# Reading a nanobody interface on an acidic helical site: residue-by-residue changes

The residue I would look at first here is an aspartate on the target. It sits on a helix, and four binder side chains meet around it in the starting model. The target is an ABC-three component systems C-terminal domain-containing protein from Acetobacteraceae, and the sequence used may be one domain of it. The binder is a nanobody. All structures and binding outcomes below were computed, not measured.

Target sequence: MIGGKDQAGASAGGDIVGRDKRTHISVDLRRNINGQKIDALKERLLAEINNDTQVGEIIDDLQRYNNRRKSYDGIDGLEPKLRAAQRDSEILDAIEQKEMFAKLLTKWTLYASAQEIFAHLLSLAVHEFRMQIQPLLADLDRQTYNDLVTHRIIRPLMDEIGDCPLNMDAMVTMGLYYWLAEQCFVRWHA

Starting nanobody: DVQLVESGGGVVQPGGSLRLSCVASGYTVGTNVNGWYRQAPGKEREKVAHIFPDGSTSYADSAKGRFTISRDESKNTVYLQMNSLRPEDTAAYYCRAIPPSLFGSYWGQGTLVTVSS

The two are predicted to dock like this:
């Protein structure tokens, strides 16, 4: 193990004892509350579909992901980013999956509840990447990286989505992850 | 302090079996991703297997069907059962724990497995 870098010591915030414990409990409670919230959103989405209740604008929480973050390396687009990270073998599948998610996003943002569901899933994916994957990137071989992304991001997102009209399977959910990389919310280098 | 101590390595003939053990202290094995990795002389360290908190597992292609990762929470121990061993399995084997946090990962010191006639 390489010292300092492997220790998320730079993230040494959160050692305030009481707050750390409360934050941990709040995260657990938030998962339960988020589960109840997403179930309510799914019910509202069904009603919006049945009544054809469409909206003309994108909520702020979703719009932040449409506004691409600044590219630190000047490399634009998913394919060039994968090449720059020496992940050329992923390119065809990644582009296909990202396009599947992008089409799903475009189709469903006509409904307010779907926008809220997407904003929730995107925020969860970014949060989990930053907390669970990004600090380890320098210490991860490709297979370990794939395992962690699958088990810490993709499967939890699929569990969170559950049964709903959005019909997000593993390929589309992986597409959400690659879409975030294209939007510069996920980075594979430093 | 988290410590991982591997044991069970040795010399074995092709087709033989070995069981590696990784005894953990300073954490509970059921709360982390645990894995086995190996490094043959002159090669990069590679994943062999992971076991996740929910009990699911993942294997490198070279290990599928021959190796089984498991854990015993009462002994705070992770195992790698290696069957049908081949000379290509000769390597130093390392236990790893990857906690669900910003903190890095932990490695054992390694145990040597030699598969030879």
């Amino acid at each position: 193990m390489i010292g300092g870098k492997d220790q998320a010591g730079a993230s040494a915030g959160g050692d305030i004892v009481g707050r750390d414990k409360r934050t941990h409990i709040s995260v657990d409670l938030r998962r339960n509350i988020n589960g109840q919230k997403i179930d309510a959103l799914k019910e509202r989405l069904l009603a919006e579909i049945n009544n054809d209740t469409q909206v003309g604008e994108i909520i702020d929480d979703l719009q932040r992901y449409n506004n691409r973050r600044k590219s630190y390396d000047g490399i634009d687009g998913l394919e060039p980013k994968l090449r720059a990270a020496q992940r050329d073998s992923e390119i065809l599948d990644a582009i296909e999956q990202k396009e599947m998610f992008a089409k799903l996003l475009t189709k469903w943002t006509l409904y307010a509840s779907a926008q809220e569901i997407f904003a929730h899933l995107l925020s969860l994916a970014v949060h989990e990447f930053r907390m669970q994957i990004q600090p380890l990137l320098a210490d991860l071989d490709r297979q370990t990286y794939n395992d962690l992304v699958t088990h810490r991001i993709i499967r939890p997102l699929m569990d969170e989505i559950g049964d709903c009209p959005l019909n997000m399977d593993a390929m589309v959910t992986m597409g959400l992850y690659y879409w975030l990389a294209e939007q510069c919310f996920v980075r594979w280098h430093a | 302090d988290v410590q991982l101590v591997e044991s069970g390595g040795g010399v074995v003939q092709p087709g033989g079996s070995l069981r590696l053990s990784c005894v953990a202290s300073g954490y509970t094995v059921g709360t982390n991703v645990n894995g086995w990795y190996r490094q043959a002389p002159g090669k990069e360290r590679e994943k062999v297997a992971h076991i996740f908190p929910d009990g699911s597992t993942s294997y490198a292609d070279s290990a599928k069907g021959r190796f089984t990762i498991s854990r015993d929470e009462s002994k705070n121990t992770v195992y790698l059962q290696m069957n049908s061993l081949r000379p290509e399995d000769t390597a130093a084997y390392y236990c790893r724990a990857i906690p669900p946090s910003l903190f890095g990962s932990y490695w054992g010191q390694g145990t040597l497995v030699t598969v030879s006639s």

Numbering simply runs along each chain, so it will not match the usual antibody schemes.

That aspartate is the target's D147. In the starting model, the binder's framework K47 formed a salt bridge with it, H50 and S58 (both CDR2) hydrogen-bonded to it, and F52 (CDR2) lay against it and the target's H151. Further along, R96 in CDR3 paired with the target's D139. The CDR3 stretch from I98 to L102 covered a more apolar area around the target's M131 and also reached R152. The starting nanobody is the first reference, and each variant is compared with the reference of its moment.

## F52Y + G104A

This variant changed F52 in CDR2 to tyrosine and G104 in CDR3 to alanine, and it was predicted to be a weaker binder. The reference stayed as it was. F52 had been resting on the target's D147 and H151, while G104 only grazed L136. The model did not settle on a trustworthy placement for the variant, so its new contacts can't be read. Both changes are small, since tyrosine keeps the aromatic ring and adds a hydroxyl, and nothing in the old contacts explains the loss.

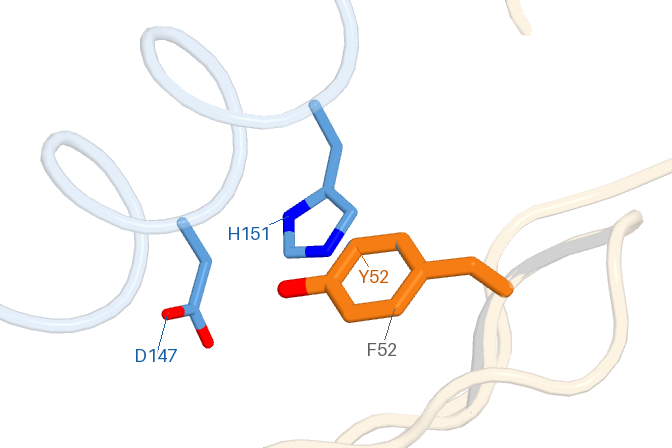
The F52Y change (old side chain gray, new one orange), laid onto the earlier design's pose, with the target's D147 and H151 in blue. Throughout, dashed lines are the polar contacts of just the one model drawn; the discussion ignores those that don't recur across predictions.

## G30S + I98L + F103K

Here G30 in CDR1 became serine, and in CDR3 I98 became leucine and F103 became lysine. Computed binding went up by a large margin, and this variant became the new reference. The nanobody shifted on the target. The backbone hydrogen bonds from positions 98 and 99 to the target's R152, and from P100 to Q132, were lost, as was L102's contact with M131. In exchange, L98 lightly met L136, L140 and T144, P99 packed against L136, and P100 against R152. Neither S30 nor K103 held a lasting contact. Swapping a greasy phenylalanine for a charged lysine may have suited a spot with little to bury it, but the three changes came together and none can be credited alone.

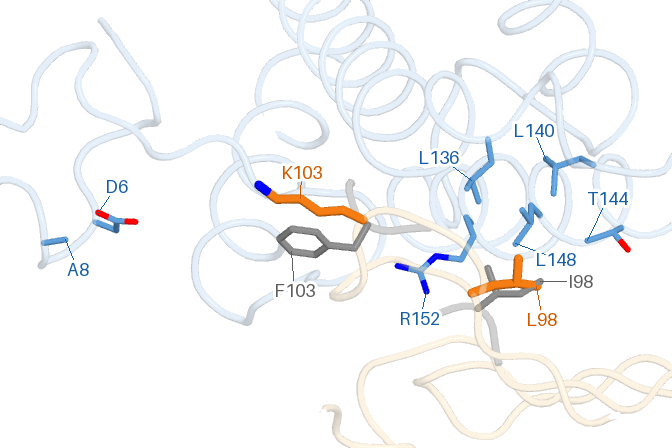
The I98L and F103K changes, with target residues including L136, L140, T144 and R152.

## F52N + S58Y

Two CDR2 positions changed, F52 to asparagine and S58 to tyrosine, and the variant was expected to be a far weaker binder. The reference was kept. F52 had covered D147 and H151 on the target, and S58 had hydrogen-bonded to D147. No reliable arrangement emerged for the new side chains. A likely factor is that asparagine is small and polar, and offers none of the aromatic surface that F52 laid over the helix.

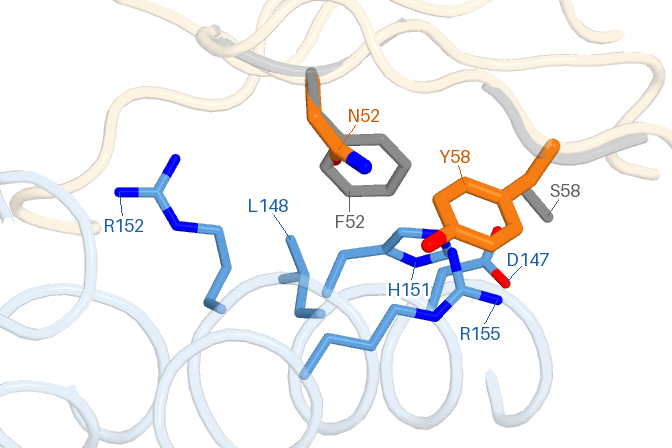
The F52N and S58Y changes, laid onto the earlier design's pose, with target residues including D147, L148, H151 and R152.

## P53K + P100R + S105V

This variant put lysine at P53 (CDR2), arginine at P100 and valine at S105 (both CDR3). It was predicted to be harmful, and strongly so, and the reference did not move. R100 did find partners: it formed a salt bridge with the target's E128 and packed against Q132. It also sat close to the target's R152, and that crowding of like charges may have cost more than the new salt bridge returned. The pose shifted as well, losing P99's contact with L136 while L98 regained a backbone hydrogen bond to R152. K53 made no lasting contact, and V105 touched L136 and D139 only lightly.

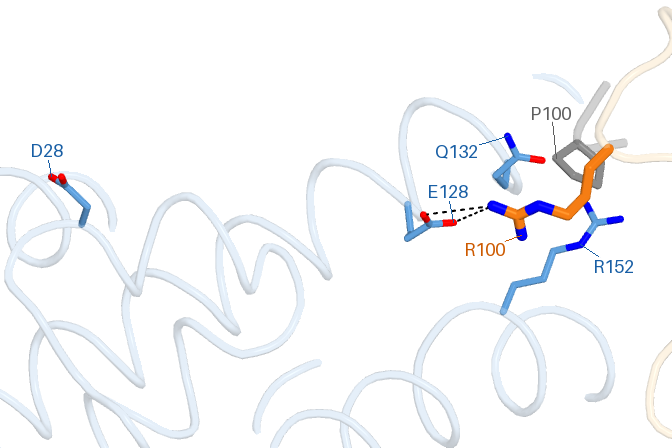
The P100R change, with the target's D28, E128, Q132 and R152.

## V33A + F52Y + L98W

V33 in CDR1 was cut to alanine, F52 became tyrosine and L98 became tryptophan. Computed binding went down sharply, so the reference carried over unchanged. Before the change, V33 brushed the target's L148, F52 covered D147 and H151, and L98 lightly met L136, L140 and T144. The variant had no dependable pose to compare. Tryptophan is much larger than leucine and may not have fitted at position 98, though the alanine and the tyrosine can't be cleared of blame.

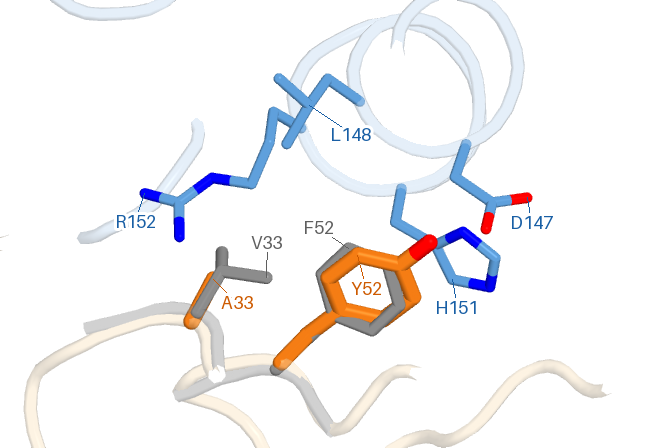
The F52Y and V33A changes, laid onto the earlier design's pose, with the target's D147, L148, H151 and R152.

## V33I + G104N + S105L

This time V33 was enlarged to isoleucine, G104 became asparagine and S105 became leucine. The variant was expected to be a much weaker binder and was not carried forward. All three original residues made only slight contacts, V33 with the target's L148 and the other two with L136. The modelled complex was too uncertain to show what replaced them. Every change added bulk, which may be hard to fit where the chains already run close.

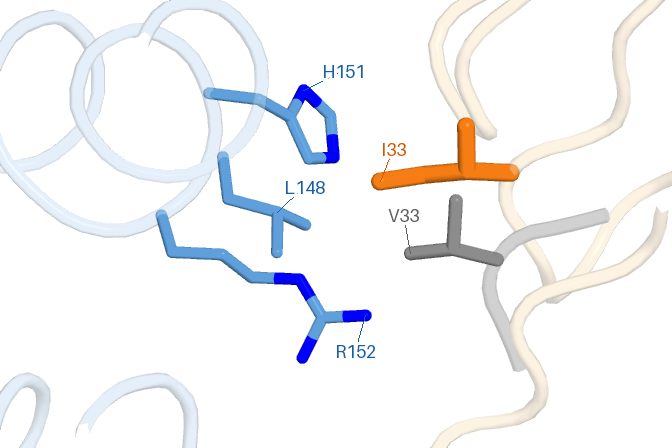
The V33I change, with the target's L148, H151 and R152.

## T57Q + R96T

T57 in CDR2 became glutamine and R96 in CDR3 became threonine, and the pair was predicted to be very harmful. The reference held. T57 had no lasting contact of its own. R96 had a great deal: a salt bridge with the target's D141 and a hydrogen bond to the backbone of D139. Threonine carries no charge, so the loss of that pairing is the likeliest reason, although the variant's own pose was unreliable.

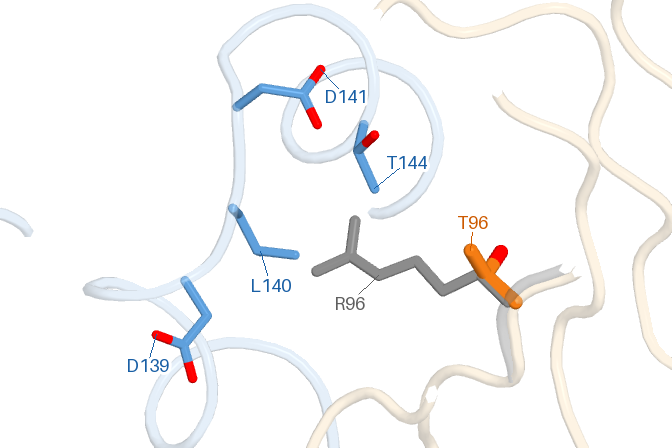
The R96T change, laid onto the earlier design's pose, with the target's D139, L140, D141 and T144.

## L98F + P99L + P100Y

Three neighbours in CDR3 changed at once, L98 to phenylalanine, P99 to leucine and P100 to tyrosine. Computed binding fell steeply, and the reference remained in place. In the reference, L98 lightly met L136, L140 and T144, P99 packed against L136, and P100 against R152. No believable pose came back for the variant. Replacing two prolines also removes two rigid points from the loop, which may have mattered, but the trio can't be pulled apart.

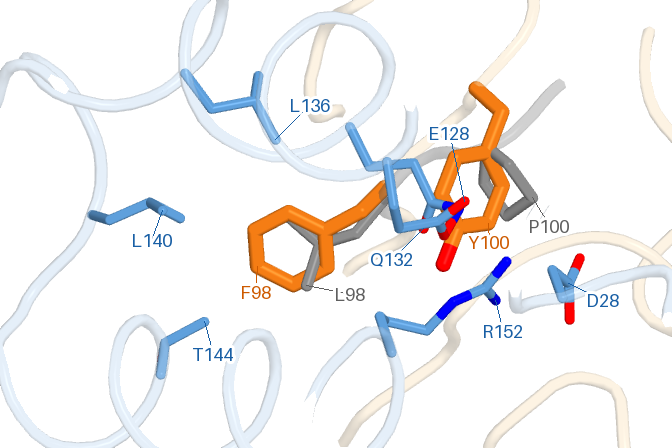
The P100Y and L98F changes, laid onto the earlier design's pose, with target residues including Q132, L136, T144 and R152.

## P53A + S56N + P99D

In CDR2, P53 became alanine and S56 asparagine, and in CDR3 P99 became aspartate. The set was predicted to be harmless, with binding about level, so the reference was not replaced. A53 made no lasting contact, just like P53, and N56 grazed H151 as S56 had. D99 kept only a slight touch on L136, and P100 lost R152. Against that, K47 gained a backbone hydrogen bond to the target's Q143, and R96 gained a salt bridge with D139 and a hydrogen bond to T144. Those gains and losses may roughly have cancelled.

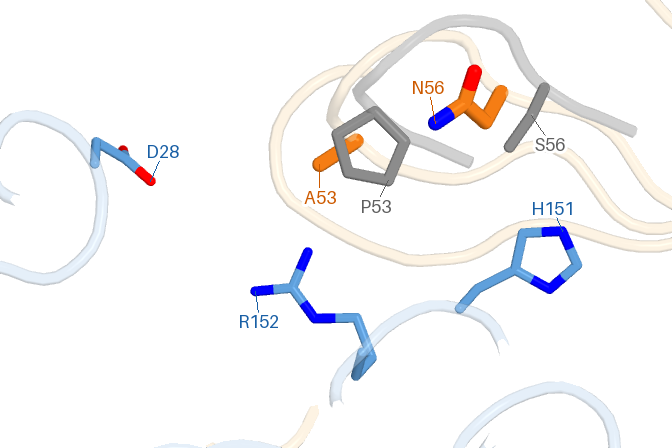
The S56N and P53A changes, with the target's D28, H151 and R152.

## F52K + S56G + P99H

F52 became lysine, S56 glycine and P99 histidine. This variant was expected to bind far more weakly, and the reference was retained. F52 had lain across D147 and H151, S56 had only brushed H151, and P99 had packed against L136. The new contacts could not be modelled with confidence. Lysine could in principle pair with D147, but it has no aromatic face, and losing that may be what hurt.

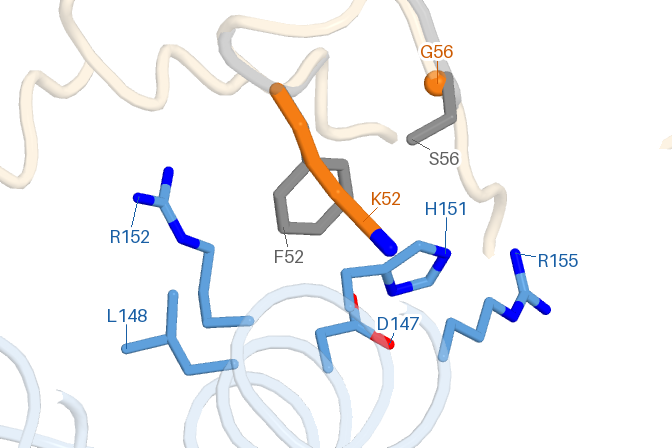
The F52K and S56G changes, laid onto the earlier design's pose, with target residues including D147, L148, H151 and R152.

## T57D + S58D + P100A

Two aspartates entered CDR2, at T57 and S58, and P100 was trimmed to alanine. Computed binding dropped heavily, and the variant was set aside. S58 had hydrogen-bonded to the target's D147, and P100 had packed against R152. The model gave no firm placement afterwards. A negative charge at position 58 would face the negative D147, so repulsion is a reasonable suspicion.

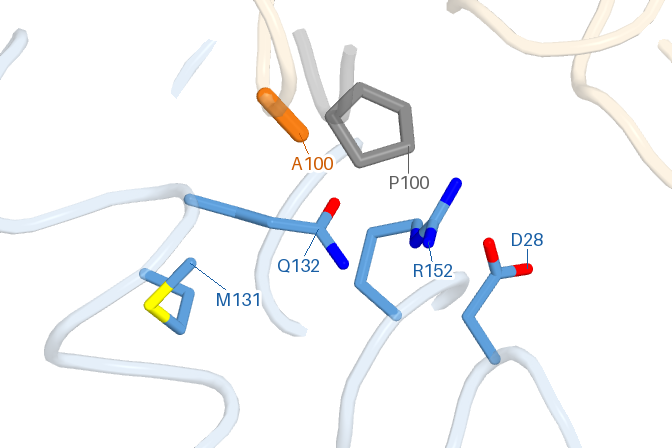
The P100A change, laid onto the earlier design's pose, with the target's D28, M131, Q132 and R152.

## R96H + P99Y

In CDR3, R96 became histidine and P99 became tyrosine. The prediction was for a much weaker binder, and the reference stood. R96 had been paired with D141 and hydrogen-bonded to the backbone of D139, while P99 had packed against L136. How the variant would sit is unclear. Histidine is shorter than arginine and often uncharged, so it is probably a poor stand-in beside those two acids.

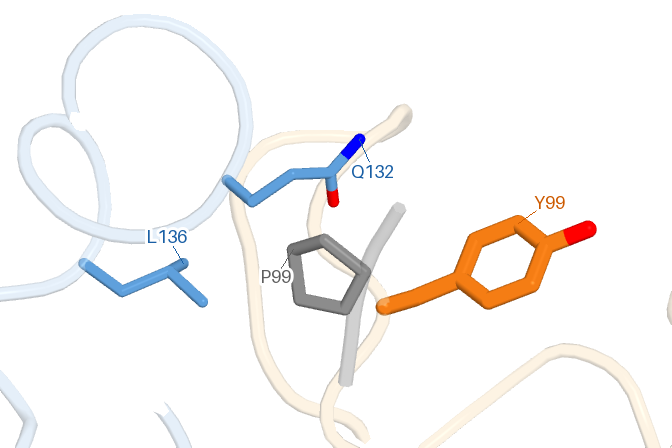
The P99Y change, with the target's Q132 and L136.

## S56Y + R96E

S56 in CDR2 became tyrosine and R96 became glutamate. This was predicted to be severely harmful, leaving the reference untouched. S56 had made only a slight contact with H151, whereas R96 held its salt bridge with D141. Glutamate reverses the charge and would set acid against acid, which probably weighed more than anything at position 56. The uncertain pose can't confirm it.

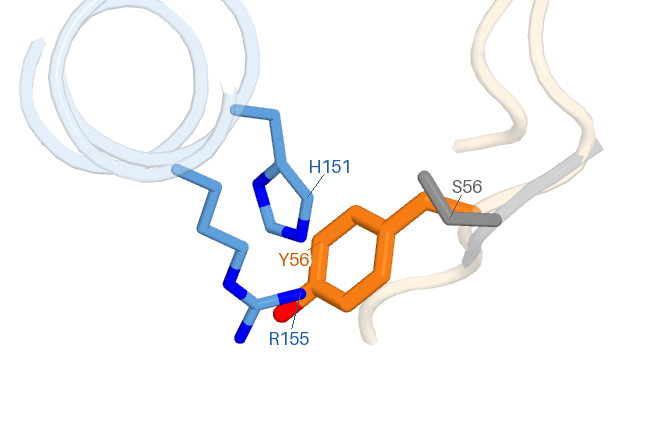
The S56Y change, laid onto the earlier design's pose, with the target's H151 and R155.

## F52Y + P53K

Two adjacent CDR2 residues changed, F52 to tyrosine and P53 to lysine. The variant was expected to be a far weaker binder, and the reference did not change. F52 had covered D147 and H151, and P53 had no lasting contact. With no trustworthy pose, the contacts don't explain the size of the drop.

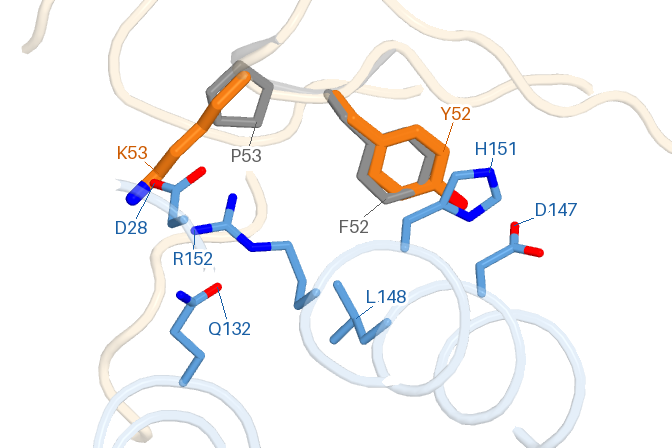
The F52Y and P53K changes, laid onto the earlier design's pose, with target residues including D147, L148, H151 and R152.

## H50D + S58L

H50 became aspartate and S58 leucine, both in CDR2. Computed binding went down by a wide margin, and the reference was kept. H50 had packed against T144 and D147 and hydrogen-bonded to D147, and S58 had hydrogen-bonded to the same aspartate. The variant's pose was not reliable. Placing one acid next to another at position 50 is the simplest suspect.

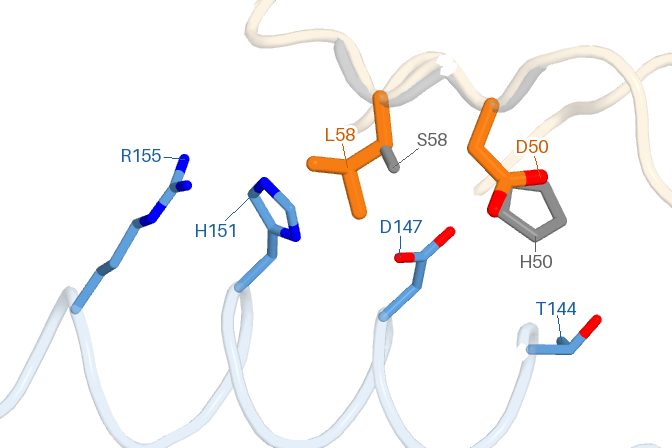
The S58L and H50D changes, laid onto the earlier design's pose, with the target's T144, D147, H151 and R155.

## H50L + S58G

The same two positions changed again, H50 to leucine and S58 to glycine. This variant was predicted to be helpful, and it became the new reference. On paper it gave something up: both hydrogen bonds to D147 disappeared, leaving L50 packed against that residue and G58 lightly touching it. But the pose shifted, and F52 now also reached the target's L148 and R152. The wider aromatic contact may have outweighed the lost polar ones. Which of the two changes allowed it is unknown.

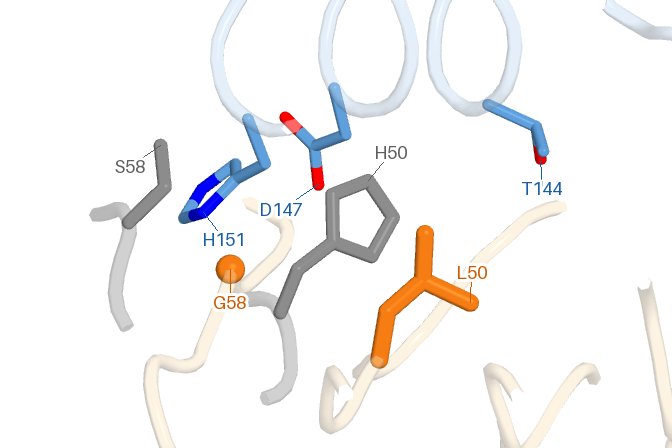
The H50L and S58G changes, with the target's T144, D147 and H151.

## F52Y + G104A, on the new reference

This pair had been tried on the starting nanobody, and now F52 became tyrosine and G104 alanine in the updated one. This time it was expected to be a stronger binder, and it took over as the reference. Y52 kept every contact F52 had, with D147, L148, H151 and R152, and its side chain added hydrogen bonds to D147 and to the backbone of D147 and L148. A hydroxyl that finds polar partners is a plausible source of the gain. A104 lightly touched P135, L136 and D139. The pose shifted too: K47 gained a backbone hydrogen bond to Q143, P53 packed against R152, and R96 hydrogen-bonded to T144, while P99 lost L136.

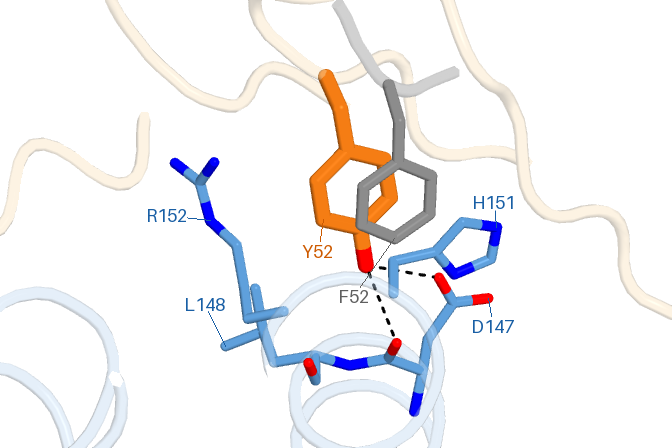
The F52Y change, with the target's D147, L148, H151 and R152.

## L50I + Y52L + K103I

L50 became isoleucine, Y52 leucine and K103 isoleucine. Computed binding fell drastically, and the reference stayed put. L50 had packed against D147, Y52 had its hydrogen bonds and broad packing, and K103 only skimmed P135 and L136. The model offered no solid pose for the variant. Leucine has neither ring nor hydroxyl, so the loss at position 52 is the likeliest contributor.

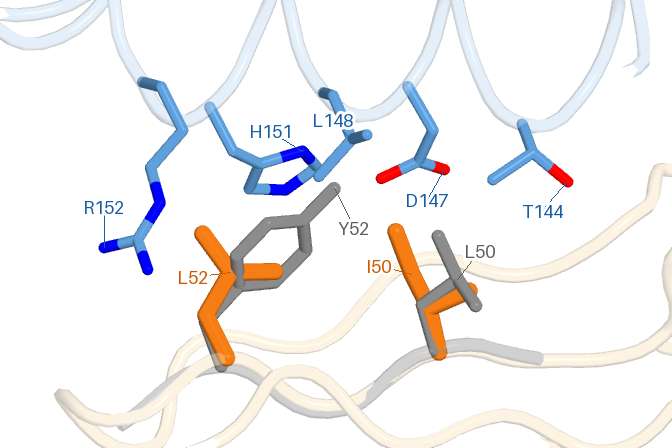
The Y52L and L50I changes, laid onto the earlier design's pose, with the target's T144, D147, L148, H151 and R152.

## The final design

The best design overall was the one from the second F52Y + G104A variant. It carries G30S, H50L, F52Y, S58G, I98L, F103K and G104A, and is predicted to bind far better than the starting nanobody. Whether it binds in reality is unknown.

Final nanobody: DVQLVESGGGVVQPGGSLRLSCVASGYTVSTNVNGWYRQAPGKEREKVALIYPDGSTGYADSAKGRFTISRDESKNTVYLQMNSLRPEDTAAYYCRALPPSLKASYWGQGTLVTVSS

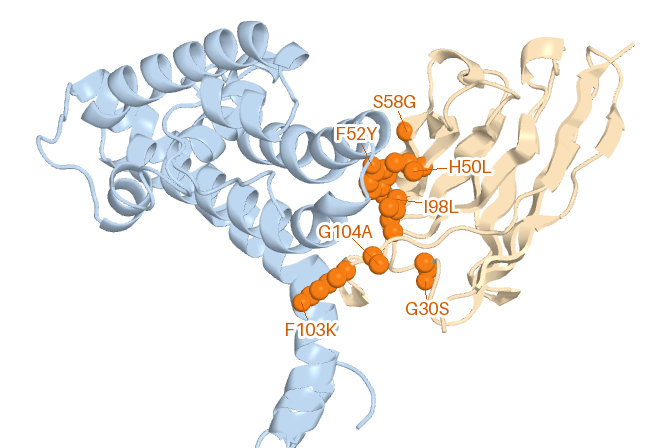
The whole final complex, with the target in pale blue, the binder in pale orange and the side chains that differ from the start as orange spheres.

## What this target wants from a binder

The predictions favor a positive charge facing the target's acids. R96 answers D139 and D141, and threonine, histidine and glutamate there all came with large predicted losses, each alongside another change. K47, which was never varied, pairs with D147 in the final model.

Position 52 favors an aromatic side chain over D147, L148, H151 and R152. Asparagine, lysine and leucine all appeared in losing sets. Tyrosine is best read as dependent on its surroundings: it lost in three combinations and gained only after positions 50 and 58 had changed.

Next to it, leucine at 50 and glycine at 58 did well as a pair. Aspartate at either position is best avoided near D147, and tyrosine or leucine at 58 also went with losses, which hints that small is better there.

In CDR3, leucine at 98 suits the apolar patch around L136, while phenylalanine and tryptophan appeared only in losing sets. Proline at 100 is worth keeping, since arginine, tyrosine and alanine all coincided with large losses. S105 hydrogen-bonds to D139 in the final model, and valine or leucine there fared badly in company. V33, against L148, likewise did poorly when made smaller or larger. Position 99 looks more forgiving, as aspartate was tolerated in one set, though leucine, histidine and tyrosine were not.

Most of these changes were tested in groups, so single changes at 50, 58, 98 and 100 would be the most informative ones to compute next.